A binder at this site had to cover a long, largely nonpolar helical surface while accommodating the acidic and basic side chains scattered along it. The target was a MarR family winged helix-turn-helix transcriptional regulator from Gordonia, and the binder was a 63-residue minibinder. Every structure and binding outcome described here was computed, not measured.

Target sequence: MDLHPTDLRALIALLDAERDAEPATPAWLGRKLGGVNSATITSVLDRLERAGLIERTSDPGDRRKVLLSVTDRARDTGREFFGTLVDDALTALDEFSSDELAVIGRFLEAMREASDRSADDQNPT

Starting binder sequence: MRRRRRSRESRRAAIRVLDELAEFLESYLDSNGVEDENTRFRFYMILAGIRFLRLEVAEEDDR

The two are predicted to dock like this:
């Protein structure tokens, strides 16, 4: 099962939508992926559904509205696929104390804020 | 006591690190900072791994 970059991007977006309790439709997904055309979205969804990684369901109140969700198989597959990477990352995290993690977190927040200021300077409104 | 290896504060710090890292990486990829297709795929793989790692850390102490 070879995943294309767009397939992976779609799965990530759908996982984020589930985390945030945000309804996900094909139109929403197309916008989330940077305006990918409908033919490409259809191909991605067909491939993911055939692999058992997503489901399409109809809204009982609106049969034209299609809702997308990530399956339990996708979660199990992700856990298997990323399991070695996750285990390695957890081992690396264990090498840092809680104080060190707090410092790293403050640094990343400062970097993000600096990036936000730089973006504002480049795009004055 | 014996679960003090990853205290509540350490878990929150780890989650914050993972969230900030994912946000930065996602923003970089959205800005077309990487044009090489193979390299873009690698970064999306890392992002997916960070998402799964975050789930593991969050669920570990959810009870």
């Amino acid at each position: 099962m070879d995943l294309h970059p767009t397939d992976l991007r779609a799965l990530i977006a759908l996982l984020d939508a589930e985390r945030d309790a945000e309804p996900a439709t094909p139109a929403w997904l197309g916008r989330k992926l940077g305006g990918v055309n409908s033919a490409t979205i259809t191909s991605v969804l067909d491939r993911l559904e055939r692999a058992g990684l997503i489901e399409r369901t109809s809204d009982p109140g609106d049969r034209r509205k299609v809702l997308l969700s990530v399956t339990d198989r996708a979660r199990d597959t992700g856990r298997e696929f990323f399991g070695t990477l996750v285990d390695d990352a957890l081992t690396a995290l264990d090498e840092f104390s809680s104080d060190e993690l707090a410092v790293i977190g403050r640094f990343l927040e400062a970097m993000r804020e600096a990036s936000d200021r730089s973006a504002d300077d480049q795009n004055p409104t | 006591m014996r679960r003090r290896r990853r205290s509540r504060e350490s878990r929150r710090a780890a989650i914050r690190v993972l969230d900030e890292l994912a946000e930065f990486l996602e923003s970089y990829l959205d800005s077309n900072g990487v044009e090489d297709e193979n390299t873009r795929f690698r970064f999306y793989m890392i992002l997916a791994g960070i998402r799964f790692l975050r789930l593991e850390v969050a669920e570990e102490d959810d009870r």

In the starting model, binder helix 1 lay along target L101, I104 and L108. Helix 2 ran from target P5 and L8, past F82, to V86 and L90, while binder R6, in the N-terminal loop, paired with target D94. Each trial made substitutions in the best binder so far, called the working design, and was compared with it.

## Trial 1: positions 4 and 10

R4->F/S10->T was predicted to boost binding. In the binder's N-terminal loop, R4 had made no lasting contact, whereas F4 packed against target L90, L93 and D94. Binder M1 also reached target R79, and binder R2 gained packing on target L90 and a salt bridge to D94. T10, like the serine before it, only grazed target S98 and L101. The ring may have anchored the loop on the leucines, although the substitutions were not tested separately. Both entered the working design.

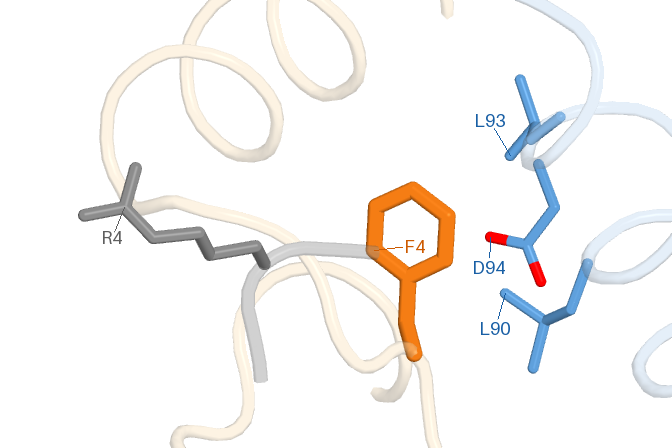
R4->F beside target L90, L93 and D94, with the old binder laid onto the new pose, the old side chain in gray, the new one in orange and target residues in blue. The close-ups each come from a single predicted structure, whose polar contacts are dashed; only those that persist from model to model count as bonds in the text.

## Trial 2: position 31

S31->T was predicted to be tolerated, with no clear gain. Neither side chain at this helix 1 position made steady contact with the target, so the added methyl group apparently had little to act on. It was not adopted.

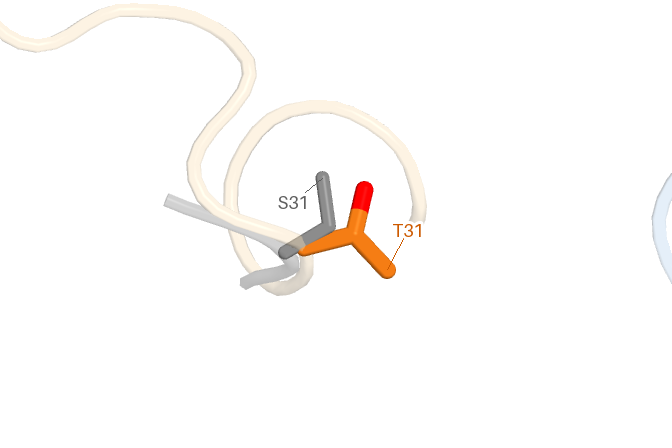
S31->T, with no target residue near enough to be drawn.

## Trial 3: positions 4 and 49

F4->R/G49->A underperformed in silico and was discarded. Restoring arginine removed the packing on target L90, L93 and D94, along with the contacts that binder M1 and R2 had gained. In helix 2, A49 packed on target F82, which glycine had only brushed. The loosened loop was a plausible cause, but a cost from alanine could not be excluded.

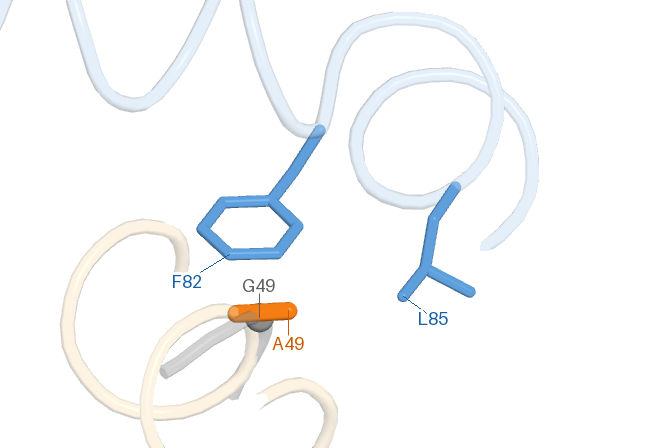
G49->A beside target F82 and L85.

## Trial 4: position 13

The calculation was indifferent to A13->Q. The longer helix 1 side chain kept alanine's contact with target L101 and extended to A102. Binder E9 lost both its packing on target S98 and its unfavorable proximity to D99. These changes may have balanced out, and the working design was unchanged.

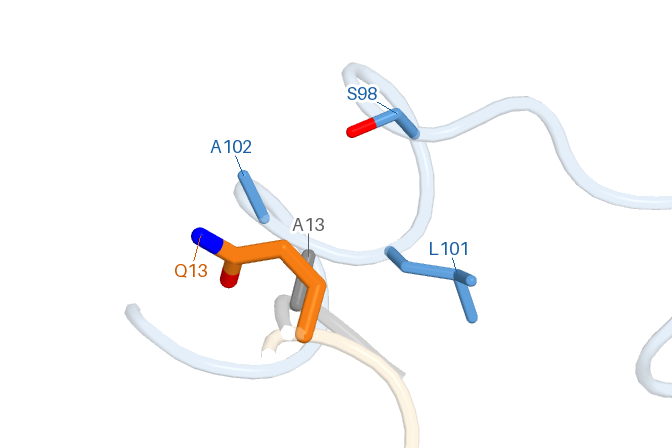
A13->Q beside target S98, L101 and A102.

## Trial 5: positions 13 and 21

A13->I/L21->I was predicted to be neutral and was not kept. I13 covered target L101 and A102, as glutamine had, and I21 packed on target L108, which leucine had scarcely reached. Binder E9 again moved away from target S98 and D99, and binder R54 lost its packing on target R19. Extra nonpolar contact along helix 1 thus brought no net benefit.

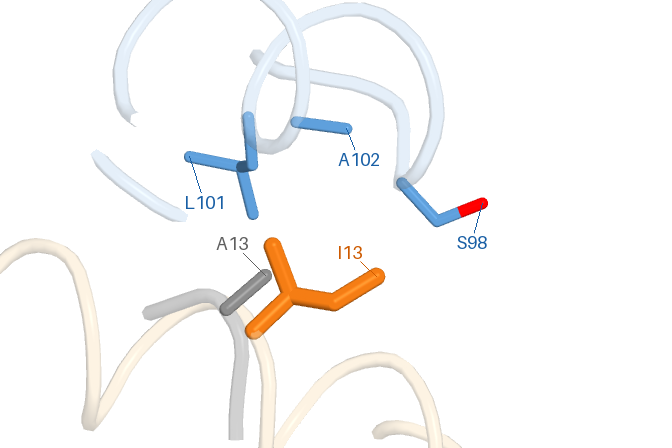
A13->I beside target S98, L101 and A102.

## Trial 6: positions 1, 4, 13 and 53

M1->K/F4->H/A13->Y/L53->V was tolerated in silico but not adopted. K1 lost methionine's contact with target R79, H4 left the patch around target L90, and binder R2 lost its salt bridge to D94. The shorter V53 kept target V86 and A89 but not L90 or L93. Meanwhile, Y13 spread across target S98, L101 and A102, and binder F24 reached target L108. These gains may have offset the losses; in this combination, F4 was dispensable.

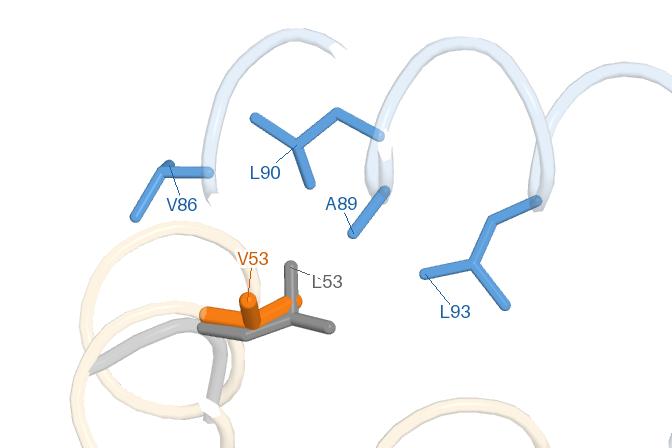
L53->V beside target V86, A89, L90 and L93.

## Trial 7: position 45

M45->R left predicted binding about the same. In helix 2, arginine kept methionine's packing on target F81 and F82 but lost L8, while binder F41 gained target L3. The long aliphatic stem of arginine probably stood in for methionine against the rings. The working design retained M45.

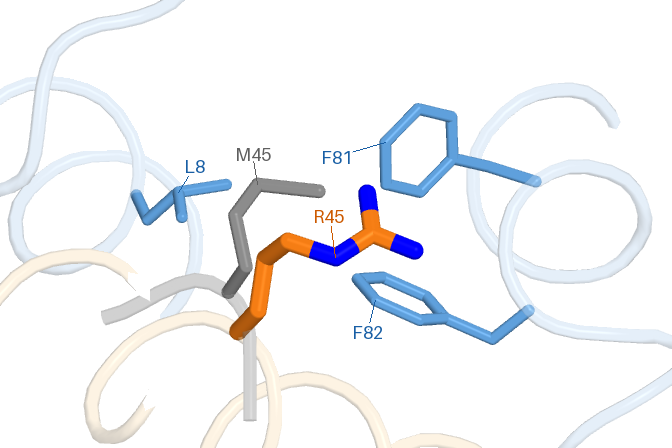
M45->R beside target L8, F81 and F82.

## Trial 8: positions 4 and 13

The calculation disfavored F4->L/A13->R, and the pair was dropped. R13 gave up target L101 but hydrogen-bonded to S98, packed on S98 and A102, and formed a salt bridge with D99. Although nonpolar, L4 did not hold the patch that phenylalanine had covered, and binder M1 and R2 lost contacts too. The new polar interactions, probably exposed to water, appeared insufficient to repay the lost packing.

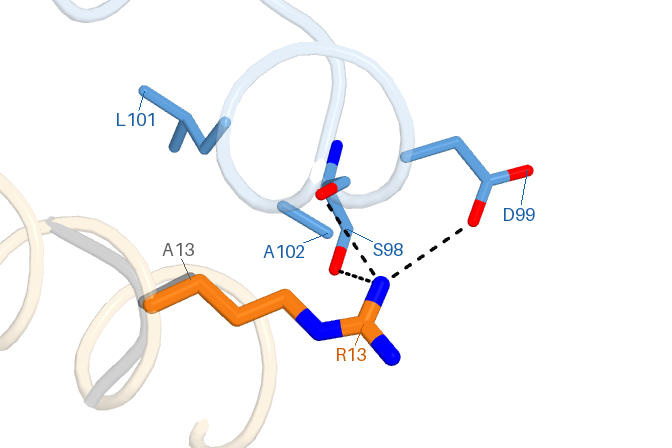
A13->R beside target S98, D99, L101 and A102.

## Trial 9: positions 4, 13, 17 and 49

F4->V/A13->W/V17->I/G49->W was predicted to diminish binding. W13 added target A102 and G105, and I17 added G105 and L108. W49 packed on target F82, L85, V86 and A89 and hydrogen-bonded to the L85 backbone. However, V4 made no stable contact, binder R2 lost its salt bridge to target D94, and binder R6 lost its hydrogen bond to the target F96 backbone. Either the weakened loop or poorly accommodated bulk could have outweighed the added contacts. None of the substitutions was kept.

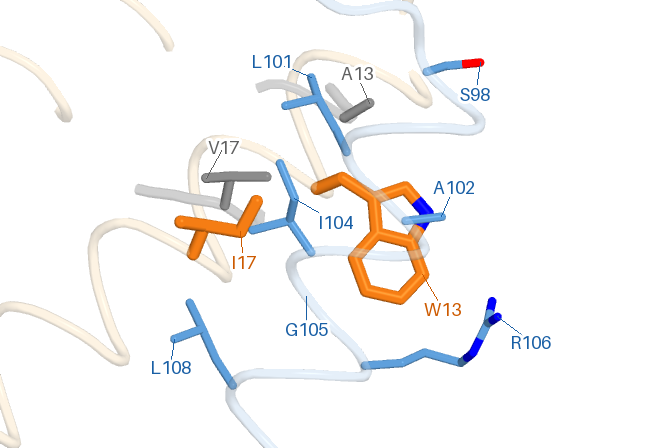
V17->I/A13->W beside target S98, L101, A102, I104, G105, R106 and L108.

## Trial 10: positions 44, 45, 49 and 53

Y44->E/M45->Q/G49->V/L53->W was predicted to be severely damaging and was rejected. No reliable binding arrangement emerged, so only the former contacts could be assessed. Y44 had packed on target L8 and R9 and hydrogen-bonded to R9, while M45 had covered L8, F81 and F82. G49 had sat near target F82 and L85, and L53 against V86, A89, L90 and L93. Making one end of this helix 2 face more polar and the other bulkier may have spoiled its fit.

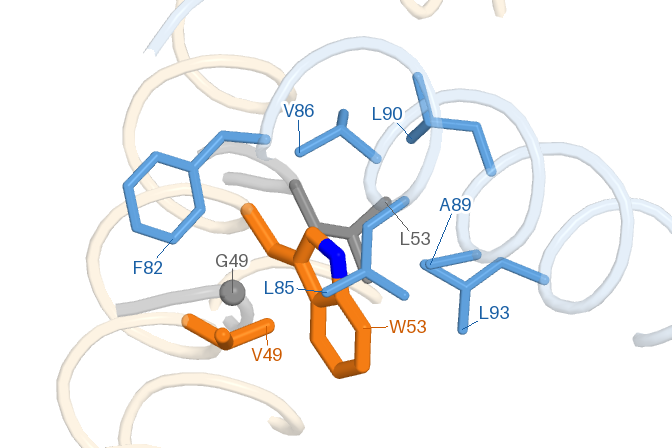
L53->W/G49->V beside target F82, L85, V86, A89, L90 and L93.

## Trial 11: positions 41 and 52

In the calculation, F41->L/F52->Y was tolerated without improvement. L41 kept target P5 but lost L8. Y52 stayed on target G78 and F82, exchanged L15 and R75 for R79 and V86, and hydrogen-bonded to the R79 backbone. Binder M45, L47 and R51 lost some packing, while binder E26 paired with target R9. The retained aromatic ring may have preserved the overall fit. The pair was not carried forward.

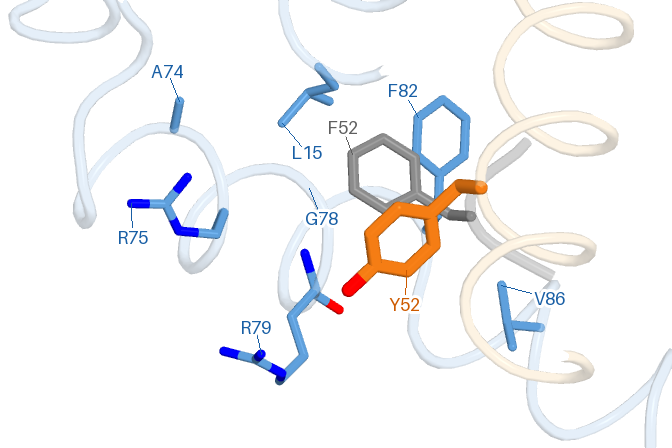
F52->Y beside target L15, A74, R75, G78, R79, F82 and V86.

## Trial 12: positions 17, 24, 44 and 52

V17->F/F24->A/Y44->H/F52->V underperformed badly in silico and was discarded. The binder could not be placed with confidence. In helix 1, V17 had fitted against target L101 and I104, and F24 against R112 and S115. In helix 2, Y44 had engaged target L8 and R9, and F52 had covered L15, R75, G78 and F82. Shrinking the aromatics while enlarging V17 probably disturbed both helices, but no single cause was isolated.

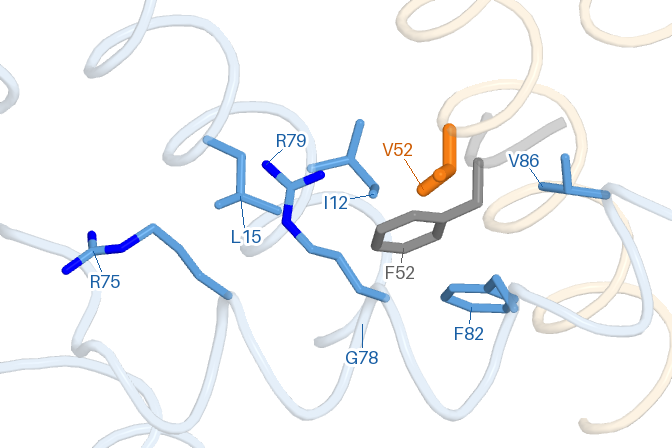
F52->V beside target I12, L15, R75, G78, R79, F82 and V86.

## Trial 13: positions 1, 2, 10 and 51

M1->W/R2->Y/T10->P/R51->L was strongly disfavored by the calculation, which gave no dependable complex. M1 had packed on target R79, R2 had bonded to D87, T91 and D94, and R51 had paired with D16 despite lying near R19. Removing the arginines eliminated their capacity for salt bridges, and proline, which lacks a backbone NH, may have distorted helix 1. The working design stayed as it was.

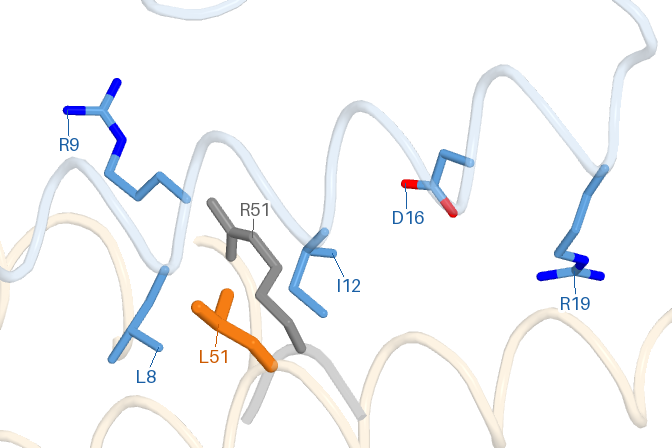
R51->L beside target L8, R9, I12, D16 and R19.

## Trial 14: position 55

L55->F made no appreciable difference to predicted binding and was not retained. Leucine had no persistent target contact, and phenylalanine only skimmed target L15 and R79. This helix 2 position seemed too peripheral for the ring to bury much surface.

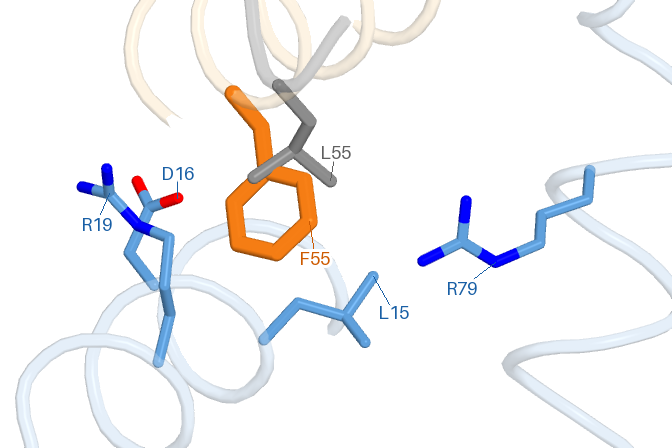
L55->F beside target L15, D16, R19 and R79.

## Trial 15: positions 14 and 52

A14->L/F52->L was predicted to diminish binding sharply and was rejected. No convincing docked structure was obtained. A14 had only just reached target L101, whereas F52 had packed on L15, R75, G78 and F82. Together with the tyrosine and valine variants, this suggested a need for a flat aromatic ring at position 52, although crowding by L14 remained an alternative explanation.

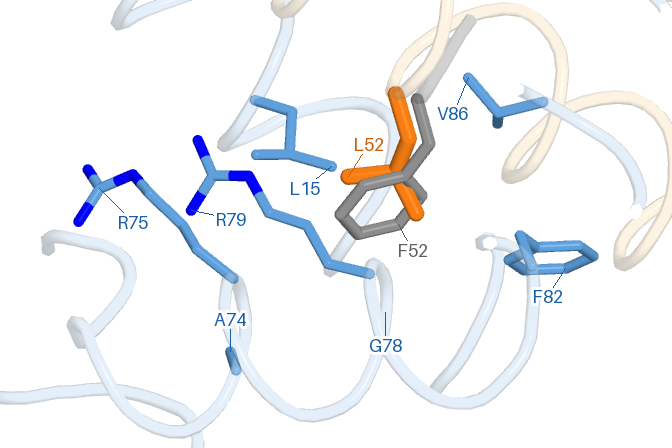
F52->L beside target L15, A74, R75, G78, R79, F82 and V86.

## Trial 16: positions 1, 6, 13 and 53

The calculation found M1->F/R6->Y/A13->P/L53->M highly damaging, leaving the binder's placement unresolved. R6 had formed a salt bridge with target D94 and hydrogen bonds to the D94 and F96 backbones, which tyrosine was unlikely to reproduce. Position 13 had accepted varied side chains beside target L101, but proline could have disrupted the helix. The effects of replacing M1, against target R79, and L53, against V86 and its neighbors, could not be separated from these. The set was dropped.

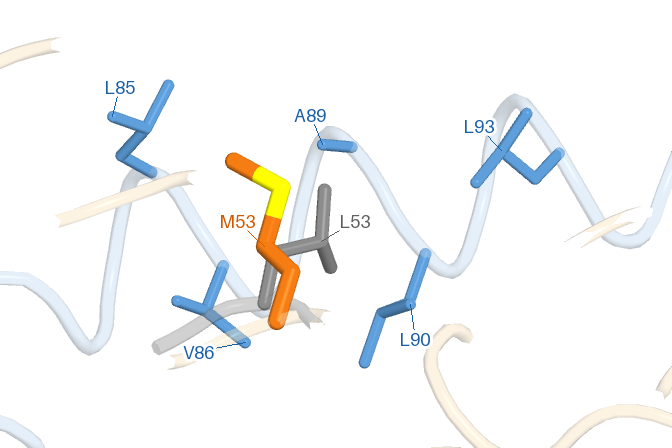
L53->M beside target L85, V86, A89, L90 and L93.

## Trial 17: positions 13, 20, 31 and 41

A13->Q/E20->A/S31->T/F41->E outperformed the working design in silico and replaced it. A20 kept contact with target L108 and shed glutamate's repulsion with E109, at the price of a salt bridge to R112. E41 kept target P5 but lost L8. Q13 extended to target A102, T31 grazed A119, and binder S27 gained a hydrogen bond to target D116. Because Q13 and T31 had each been neutral alone, the benefit probably came from position 20, position 41 or the combination. Relief of charge repulsion was one possible reason.

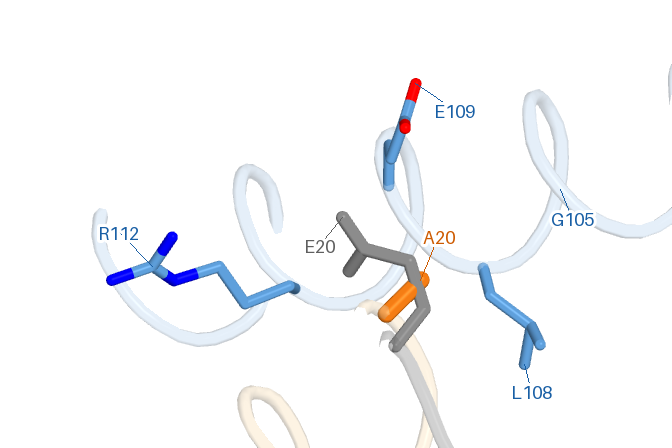
E20->A beside target G105, L108, E109 and R112.

## Trial 18: positions 45 and 54

M45->V/R54->E was disfavored by the calculation and set aside. The short, branched V45 touched target F81 but lost methionine's packing on P5, L8 and F82. Reversing the charge at position 54 merely exchanged repulsion with target R19 for repulsion with D16, and binder E59 lost its salt bridge to target R75. Either substitution could have contributed.

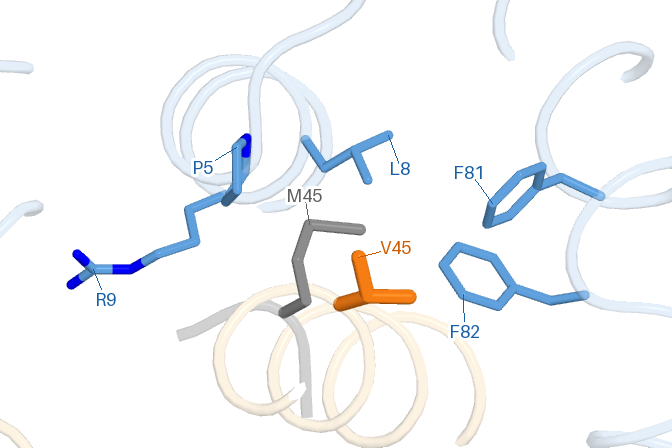
M45->V beside target P5, L8, R9, F81 and F82.

## Trial 19: position 48

A48->L was predicted to be advantageous and entered the working design. Alanine had touched only target F82, whereas leucine bridged F82 and I12, apparently filling nonpolar space beside the middle of helix 2. Binder Y44 gained packing on target L8 and a hydrogen bond to R9, and binder E37 reached target P5. Binder E41 and M45 lost target P5, and binder F52 lost I12. As the only substitution, L48 accounted for the net gain.

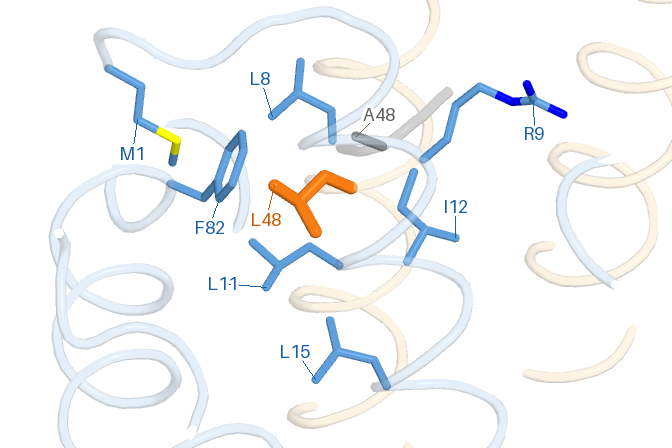
A48->L beside target M1, L8, R9, L11, I12, L15 and F82.

## The resulting design

The binder from trial 19 was the best overall and carried R4->F/S10->T/A13->Q/E20->A/S31->T/F41->E/A48->L. It far outperformed the starting design in silico, and its interface was predicted with confidence.

Final binder sequence: MRRFRRSRETRRQAIRVLDALAEFLESYLDTNGVEDENTRERFYMILLGIRFLRLEVAEEDDR

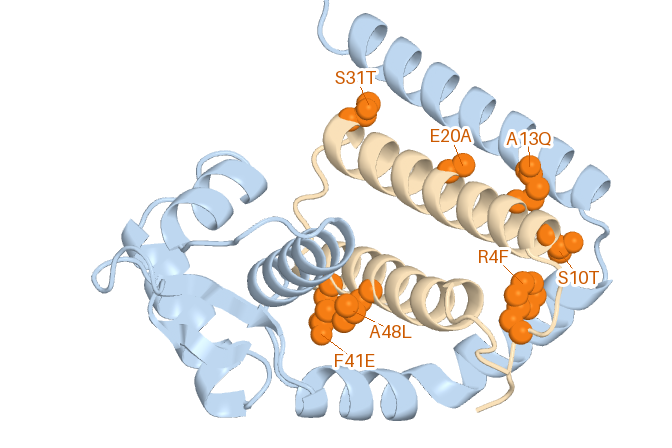
The final complex, with the target in pale blue, the binder in pale orange and side chains that differ from the start as orange spheres.

## What the predictions favored

The predictions favored a largely nonpolar face on binder helix 2. Leucine at position 48, between target I12 and F82, had the most direct support. Around it, the evidence pointed to a long side chain at 45 against target F81 and F82, an aromatic ring at 52 against G78 and F82, and leucine or valine at 53 against V86 and A89. Binder Y44 and R51 supplied polar links to target R9 and D16, though neither was tested alone.

In the binder's loop, the calculations favored phenylalanine at 4 against target L90 and L93, with R2 and R6 paired to D94. Along helix 1, the best model used V17, A20 and L21 against the target strip of L101, I104 and L108, with F24 against M111 and R112. Positions 13, 31, 41 and 55 were comparatively permissive, and extra contacts alone did not ensure a predicted gain.

The changes to avoid, all inferred from combined substitutions, were proline in helix 1, loss of the aromatics at 44 and 52, a short side chain at 45 and removal of the arginines that paired with target aspartates. Acidic binder residues beside target E109 or D16 also appeared best avoided.